# Fitting a helical minibinder to a Bacillus DUF7660 protein

A tyrosine near the N-terminus stood out on this target, a DUF7660 domain-containing protein from Bacillus, because both helices of the 74-residue starting minibinder leaned against it. Nobody measured binding here: every structure and every effect came from computational prediction.

Target sequence: MDVYELISDVDSKEKLLEFLFHLQKDFKENQDEWENITLEDYLESMEAWVNDCEGSYQNRGEEMPKNISWGFIAQVLLAAAHYE

Starting binder: QKLLKIIKKKLLENYLWTAEKIRELEKELKEAKEEGNEEEVEEAEEELMKFKMLRSILYVQLEIIREIRKALRQ

Predicted starting complex, target first:
Amino acid sequence: MDVYELISDVDSKEKLLEFLFHLQKDFKENQDEWENITLEDYLESMEAWVNDCEGSYQNRGEEMPKNISWGFIAQVLLAAAHYE
Amino acid sequence: QKLLKIIKKKLLENYLWTAEKIRELEKELKEAKEEGNEEEVEEAEEELMKFKMLRSILYVQLEIIREIRKALRQ
């Protein structure tokens, strides 16, 4: 299973830990697919995604959730690999 | 190329939103089953199938972008 398949299932601590294991594996095995491979770039992308995400909800006619879910954590971590 | 990056960004955004909807629908389905609300179970199952189809389509599109970008790096 890869991170793209797992992310729909991340609804608990245990599932987030499984996701994190596979995210590390994806970094090692598919690094050429990542846009952000330095810590600095990854952190900057994470900030940008979180800053921008309310607009994405609004574009879909939704409100940003008030409470952070396990799945939202996984979303930010996967997005940070590729967002910029 | 900048166009491929823009397309990848949009596909990623749509994929992650779709994953969020699936997580929400799985929760709704579980709750409807626990309440014995057969109408809500059927509605949630139908919506879940639609979003899982969309997820599969978006995944294939992301794979295609990866292959194109890989080919262009050579």
């Amino acid at each position: 299973m890869d991170v793209y398949e797992l992310i729909s299932d991340v609804d608990s601590k245990e599932k987030l830990l499984e996701f994190l294991f596979h995210l590390q594996k994806d970094f090692k095995e598919n690094q050429d697919e990542w846009e952000n491979i330095t810590l600095e770039d990854y952190l900057e992308s994470m900030e940008a995604w979180v800053n921008d995400c309310e607009g994405s909800y609004q574009n879909r006619g939704e409100e940003m959730p008030k409470n952070i879910s396990w799945g939202f954590i996984a979303q930010v971590l996967l997005a940070a690999a590729h967002y910029e | 190329q900048k166009l491929l990056k823009i397309i990848k960004k949009k596909l990623l955004e749509n994929y992650l939103w779709t994953a969020e909807k699936i997580r929400e629908l799985e929760k709704e389905l579980k709750e409807a089953k626990e309440e014995g609300n057969e109408e809500e179970v059927e509605e949630a199952e139908e919506e879940l199938m639609k979003f899982k189809m969309l997820r599969s389509i978006l995944y294939v599109q992301l794979e295609i972008i990866r292959e194109i970008r890989k080919a262009l790096r050579q």

That tyrosine was target Y4. Binder helix 1 also ran past target H82, W49, Y57 and S8, while helix 2 reached the acidic stretch of target D32, E33 and E35. Each trial applied its swaps to the best design so far, called the parent sequence.

## Helix 1 and the aromatic surface

In trial 1, E13F/Y15H/Y59F reduced predicted binding. Binder F13 kept the contact with target W49 and added Y83, and binder H15 preserved the hydrogen bond to the target Y4 backbone. Binder F59, lacking a hydroxyl, lost its hydrogen bond to target D2. The cost could not be assigned to any one swap.

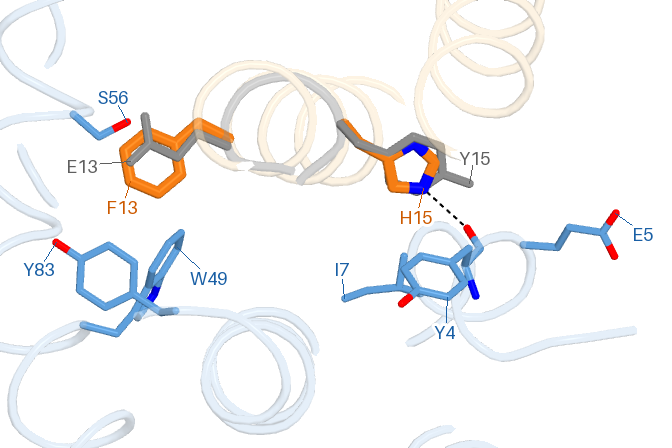
E13F and Y15H near target Y4, W49 and Y83, with old side chains in gray, new ones in orange and target residues in blue. These views use one predicted model apiece and draw its polar contacts as dashes; the description keeps to bonds found in a majority of the models.

Trial 2, W17Y/E67R, left predicted binding essentially unchanged, and the parent sequence stayed. Either aromatic ring at binder position 17 lay against target R60, and neither residue at binder position 67 made a lasting contact.

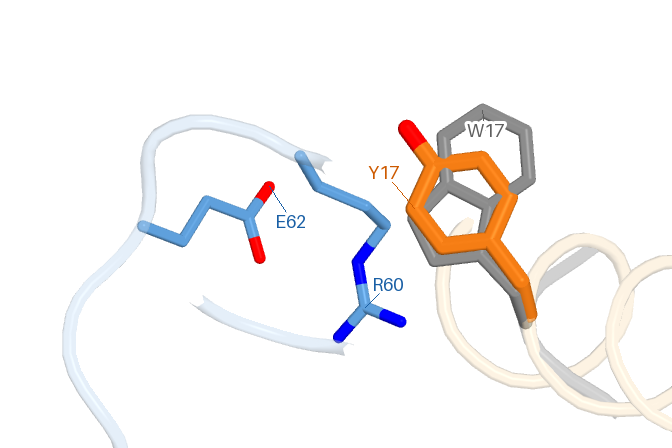
W17Y beside target R60 and E62.

L12Y/K21R, in trial 3, was predicted to be damaging. Binder Y12 reached beyond target H82 to Y4 and L78, hydrogen bonding to the L78 backbone, but binder R21 lost the lysine's salt bridge to target E62. That loss, or a poor fit of the larger ring, may have outweighed the added contacts.

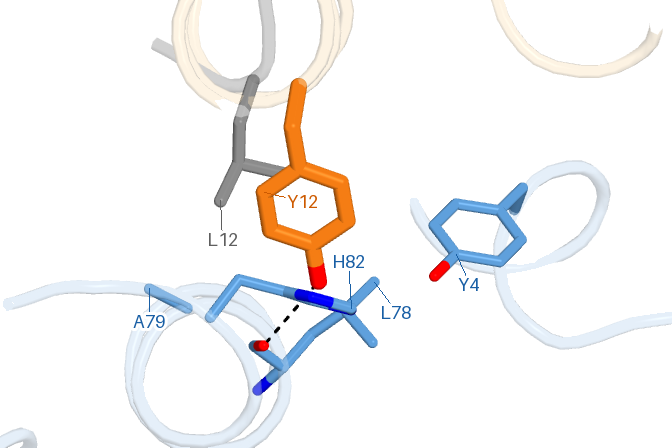
L12Y among target Y4, L78, A79 and H82.

## Around target I7 and S8

Predicted binding was reduced in trial 4 by Y15F/A19V/R69N. Binder F15 gave up the hydrogen bond to the target Y4 backbone, and binder V19 only grazed target I7 and S8, whereas alanine had sat against S8. Binder N69 touched target E33 but lost the salt bridge to E35. Each swap removed something plausibly useful.

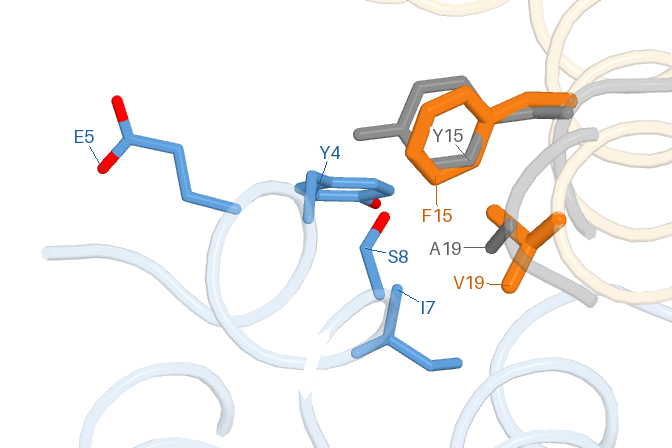
Y15F and A19V next to target Y4, I7 and S8.

With W17Y/I22V/R55F, trial 5 improved predicted binding and became the parent sequence. On helix 2, binder F55 traded arginine's hydrogen bond to target S8 for packing across E5, I7 and S8. Binder Y17 hydrogen bonded to target E62, and binder V22 stayed against target S8. Since W17Y had been part of a neutral pair, the flat, nonpolar F55 ring seemed the likeliest contributor, though it was not tested alone.

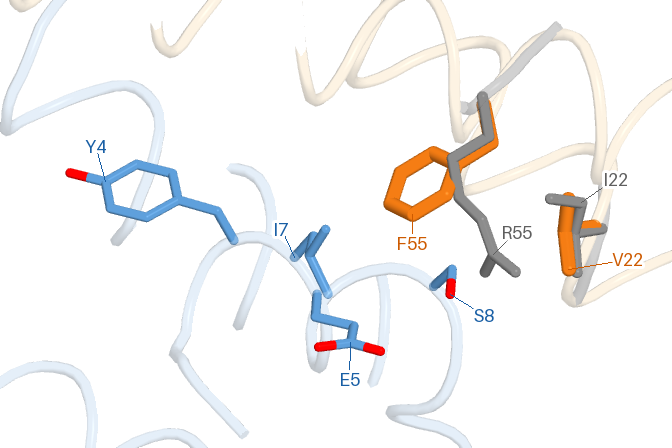
R55F and I22V with target E5, I7 and S8.

Trial 6 introduced E20Q/F55L, which was predicted to be damaging. Binder E20 had rested on target Y57 and hydrogen bonded to it, while glutamine bonded to target Q75 instead. Binder L55 merely brushed target S8, suggesting that leucine could not cover the surface the ring had covered.

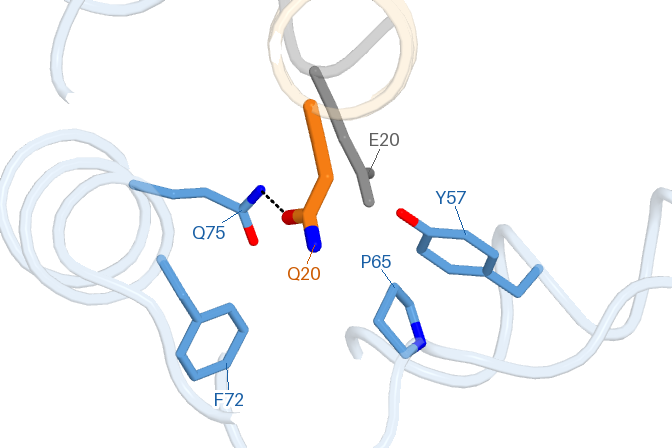
E20Q near target Y57, P65, F72 and Q75.

V22Y/K70R sharply reduced predicted binding in trial 7. Binder Y22 touched only target S8, as valine had, and binder R70 lost the salt bridge to target D32. Binder Y15 also came away from target I7 and L78. The bulkier residue at binder position 22 may have disturbed nearby packing, but the contacts did not fully explain so large a drop.

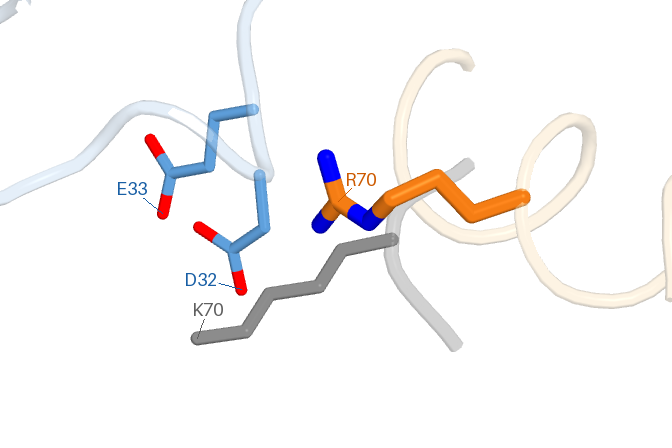
K70R beside target D32 and E33.

The swaps of trial 8, R23T/R66I/K70A, were predicted to be tolerated, though they were not kept. Binder T23 hydrogen bonded to the backbone of target S8 in place of I7. Binder I66 and A70 gave up salt bridges to target E33 and D32, yet both touched E33. Nonpolar contact apparently could stand in for those charge pairs, which often contribute little when exposed to water.

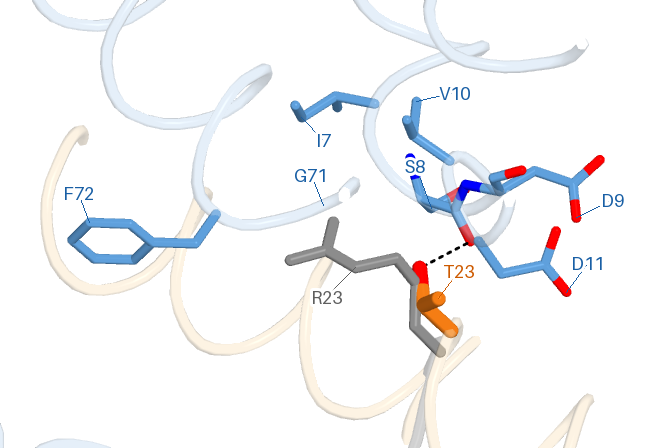
R23T near target I7, S8, D11 and G71.

## From target S56 and R60 to the C-terminus

E13N/E63K was predicted to be advantageous in trial 9, and both swaps entered the parent sequence. Binder E13 had simply leaned on target W49, whereas N13 hydrogen bonded to target S56 and R60. Binder position 63 had no persistent contact before or after. That pointed to the asparagine, whose short amide can both donate and accept hydrogen bonds.

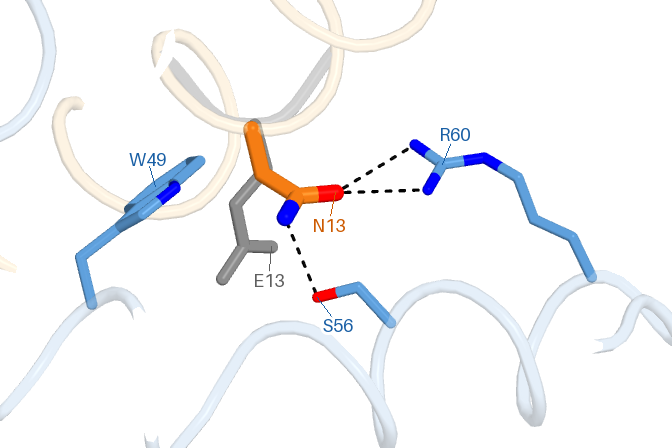
E13N with target W49, S56 and R60.

Trial 10, N13E/K21R, greatly reduced predicted binding. Restoring glutamate removed the hydrogen bonds to target S56 and R60, and neighboring binder N14 also lost its bond to target R60. Neither residue at binder position 21 held on to the target, which strengthened the case for binder N13.

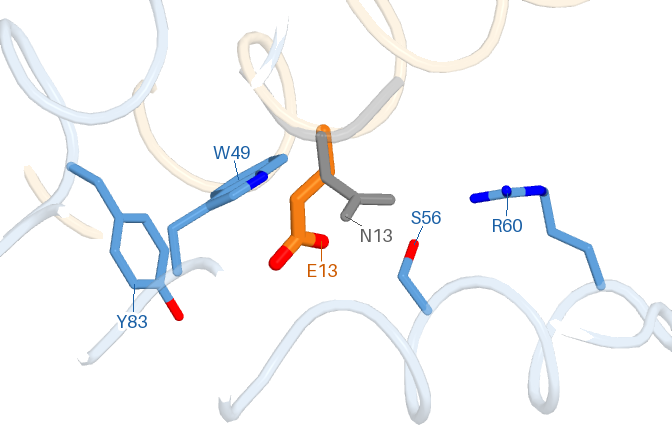
N13E among target W49, S56, R60 and Y83.

In trial 11, K9E/K21L was predicted to be severely damaging. Binder K9 had lain along target Y83. Glutamate found a hydrogen bond to the backbone of target E84 but brought its negative charge close to that acidic residue. Binder L21 made no steady contact, and binder N13 and N14 lost their bonds to target R60. Repulsion and a disturbed polar network were both plausible causes.

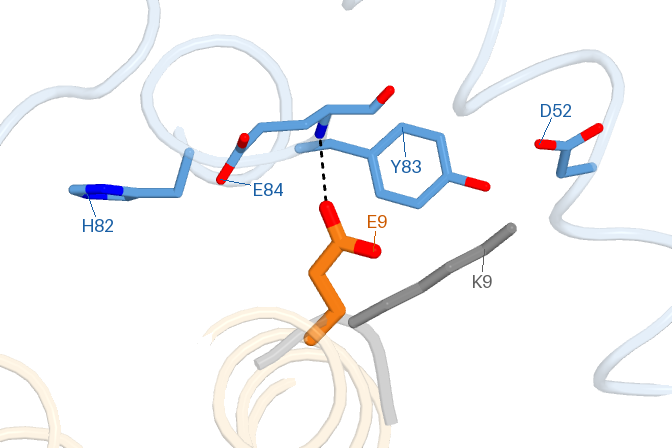
K9E near target H82, Y83 and E84.

After L12F/Y17N in trial 12, predicted binding was much reduced. Binder F12 kept target H82 but exchanged W49 and Y83 for L78 and A79. Binder N17 hydrogen bonded to target R60 and no longer reached E62, while binder N13 lost its own bond to R60. Binder K5 and K9 also left the target's C-terminus, so the disturbance seemed to spread along helix 1.

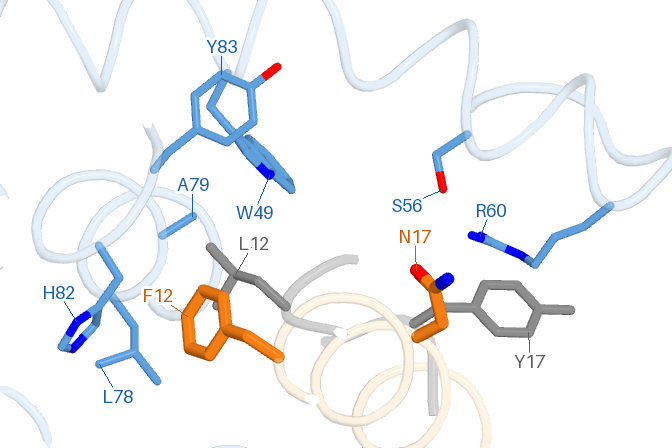
L12F and Y17N with target W49, R60, L78, H82 and Y83.

## Helix 2, target Y4 and the acidic stretch

Trial 13 brought Y59M/K70A, which improved predicted binding and was carried forward. Binder M59 stayed against target Y4 and E5 while giving up the hydrogen bond to D2. Binder A70 sat against target D32 and E33 without the lysine's salt bridge, and binder K63 now paired with target E33. A flexible methionine and a small alanine may have let helix 2 settle better, but their shares could not be separated.

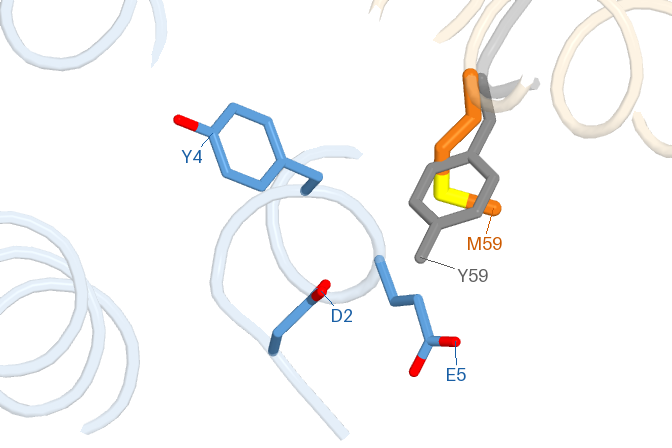
Y59M beside target D2, Y4 and E5.

E45Q/E67R, in trial 14, left predicted binding about unchanged and was not adopted. Binder position 45 had no stable contact either way. Binder R67 replaced a close approach of like charges with a salt bridge to target E33, but binder K63 lost its bridge to the same residue. One partner may simply have displaced another.

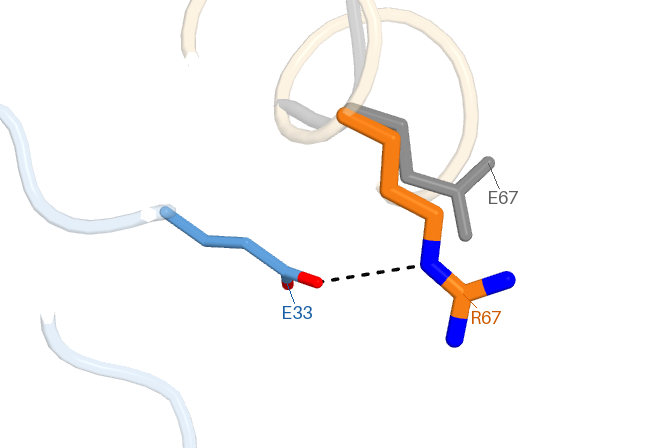
E67R next to target E33.

The pair in trial 15, F55L/R73A, was predicted to be highly damaging. Leucine at binder position 55 again only skimmed target S8, where phenylalanine had covered I7 and S8. Binder A73 lost all that arginine had provided: hydrogen bonds to the backbone of target D32 and W34, and a salt bridge to E35. Helix 2 probably loosened at both sites.

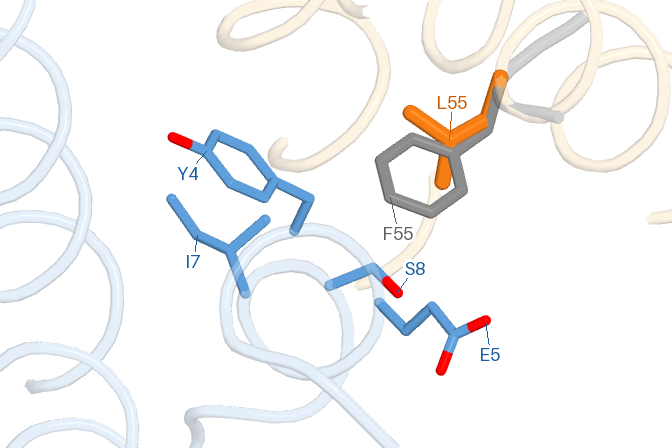
F55L near target Y4, E5, I7 and S8.

Trial 16, K8M/A70V, was predicted to be tolerated, without replacing the parent sequence. Binder M8 lost the salt bridge to target E35 and hardly reached H82, while binder V70 kept alanine's contacts with target D32 and E33. The lysine may have been dispensable because binder R69 and R73 also paired with target E35.

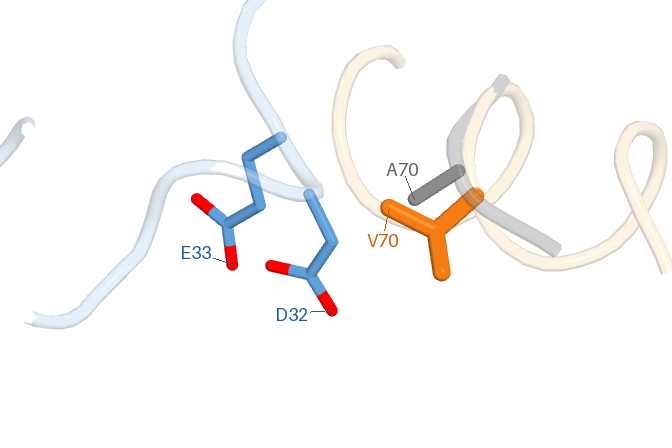
A70V beside target D32 and E33.

## Target Y57 and the N-terminal helix

E20Y/M59F reduced predicted binding in trial 17. Binder Y20 lay against target Y57 and P65 but lacked glutamate's hydrogen bond to Y57. Binder F59 touched the same target residues as methionine. Losing the Y57 bond echoed trial 6, although a rigid ring at binder position 59 could also have contributed.

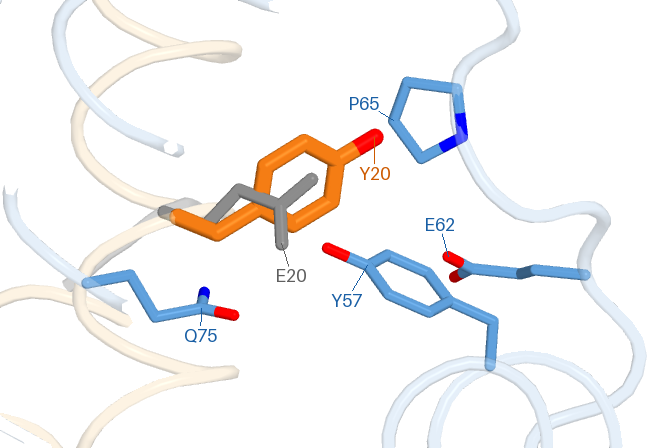
E20Y among target Y57, E62, P65 and Q75.

With Y17W/F55E in trial 18, predicted binding was steeply reduced. The binder shifted, and its W17 spread over a patch including target W49, Y57 and Q75 while losing the hydrogen bond to E62. Binder E55 scarcely met target S8. Since tryptophan and tyrosine had performed alike in trial 2, the likelier cause was a charge replacing the ring beside nonpolar target I7.

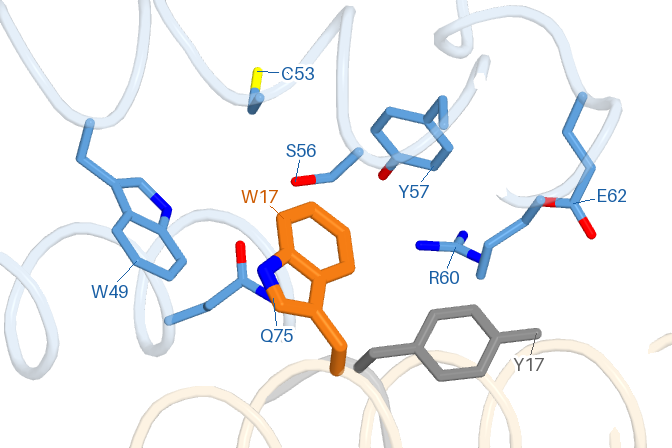
Y17W with target W49, C53, Y57, R60 and Q75.

Trial 19 combined Y17W/M59E and was predicted to be strongly damaging. The binder could not be placed reliably, so there were no new contacts to interpret. Binder M59 had rested on target Y4 and E5, and a glutamate there might have been repelled by target E5 and D2, but that remained a guess.

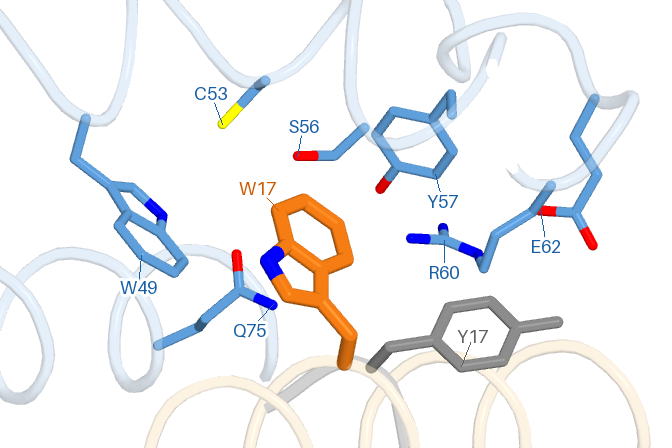
Y17W shown with target W49, Y57, R60 and E62.

## The whole interface

The best design came from trial 13 and carried E13N/W17Y/I22V/R55F/Y59M/E63K/K70A. Its predicted binding was greatly improved over the start, and its interface was modelled with confidence.

Final binder: QKLLKIIKKKLLNNYLYTAEKVRELEKELKEAKEEGNEEEVEEAEEELMKFKMLFSILMVQLKIIREIRAALRQ

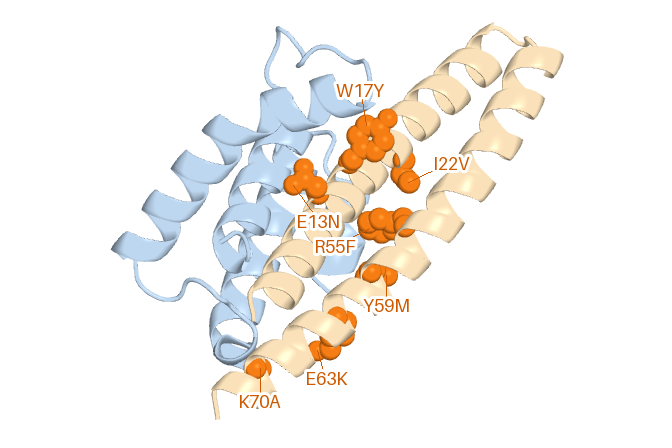
The whole final complex, with the target in pale blue, the binder in pale orange and side chains that differ from the start as orange spheres.

Because swaps always came in groups, the preferences at single positions were inferences. On helix 1, the predictions favored well-placed hydrogen bonding groups: binder N13 and N14 by target S56 and R60, binder Y15 at the target Y4 backbone, and binder E20 at target Y57. They also favored an aromatic residue at binder position 17 against target R60, leucine at 12 by target H82, and compact side chains at 19 and 22 over target S8.

On helix 2, the predictions favored phenylalanine at binder position 55 over target I7 and S8, methionine at 59 against target Y4 and E5, and arginine at 73 reaching the backbone of the acidic stretch. Salt bridges from binder positions 8, 66 and 70 appeared replaceable, and a small nonpolar residue sufficed at 70.

The changes to avoid, as far as these predictions went, were glutamate at binder positions 9, 13, 55 or 59, a smaller side chain at 55, and aromatic rings at 12, 20 or 22. Reaching more of the target with a larger residue was no reliable gain when it came at the expense of existing polar contacts.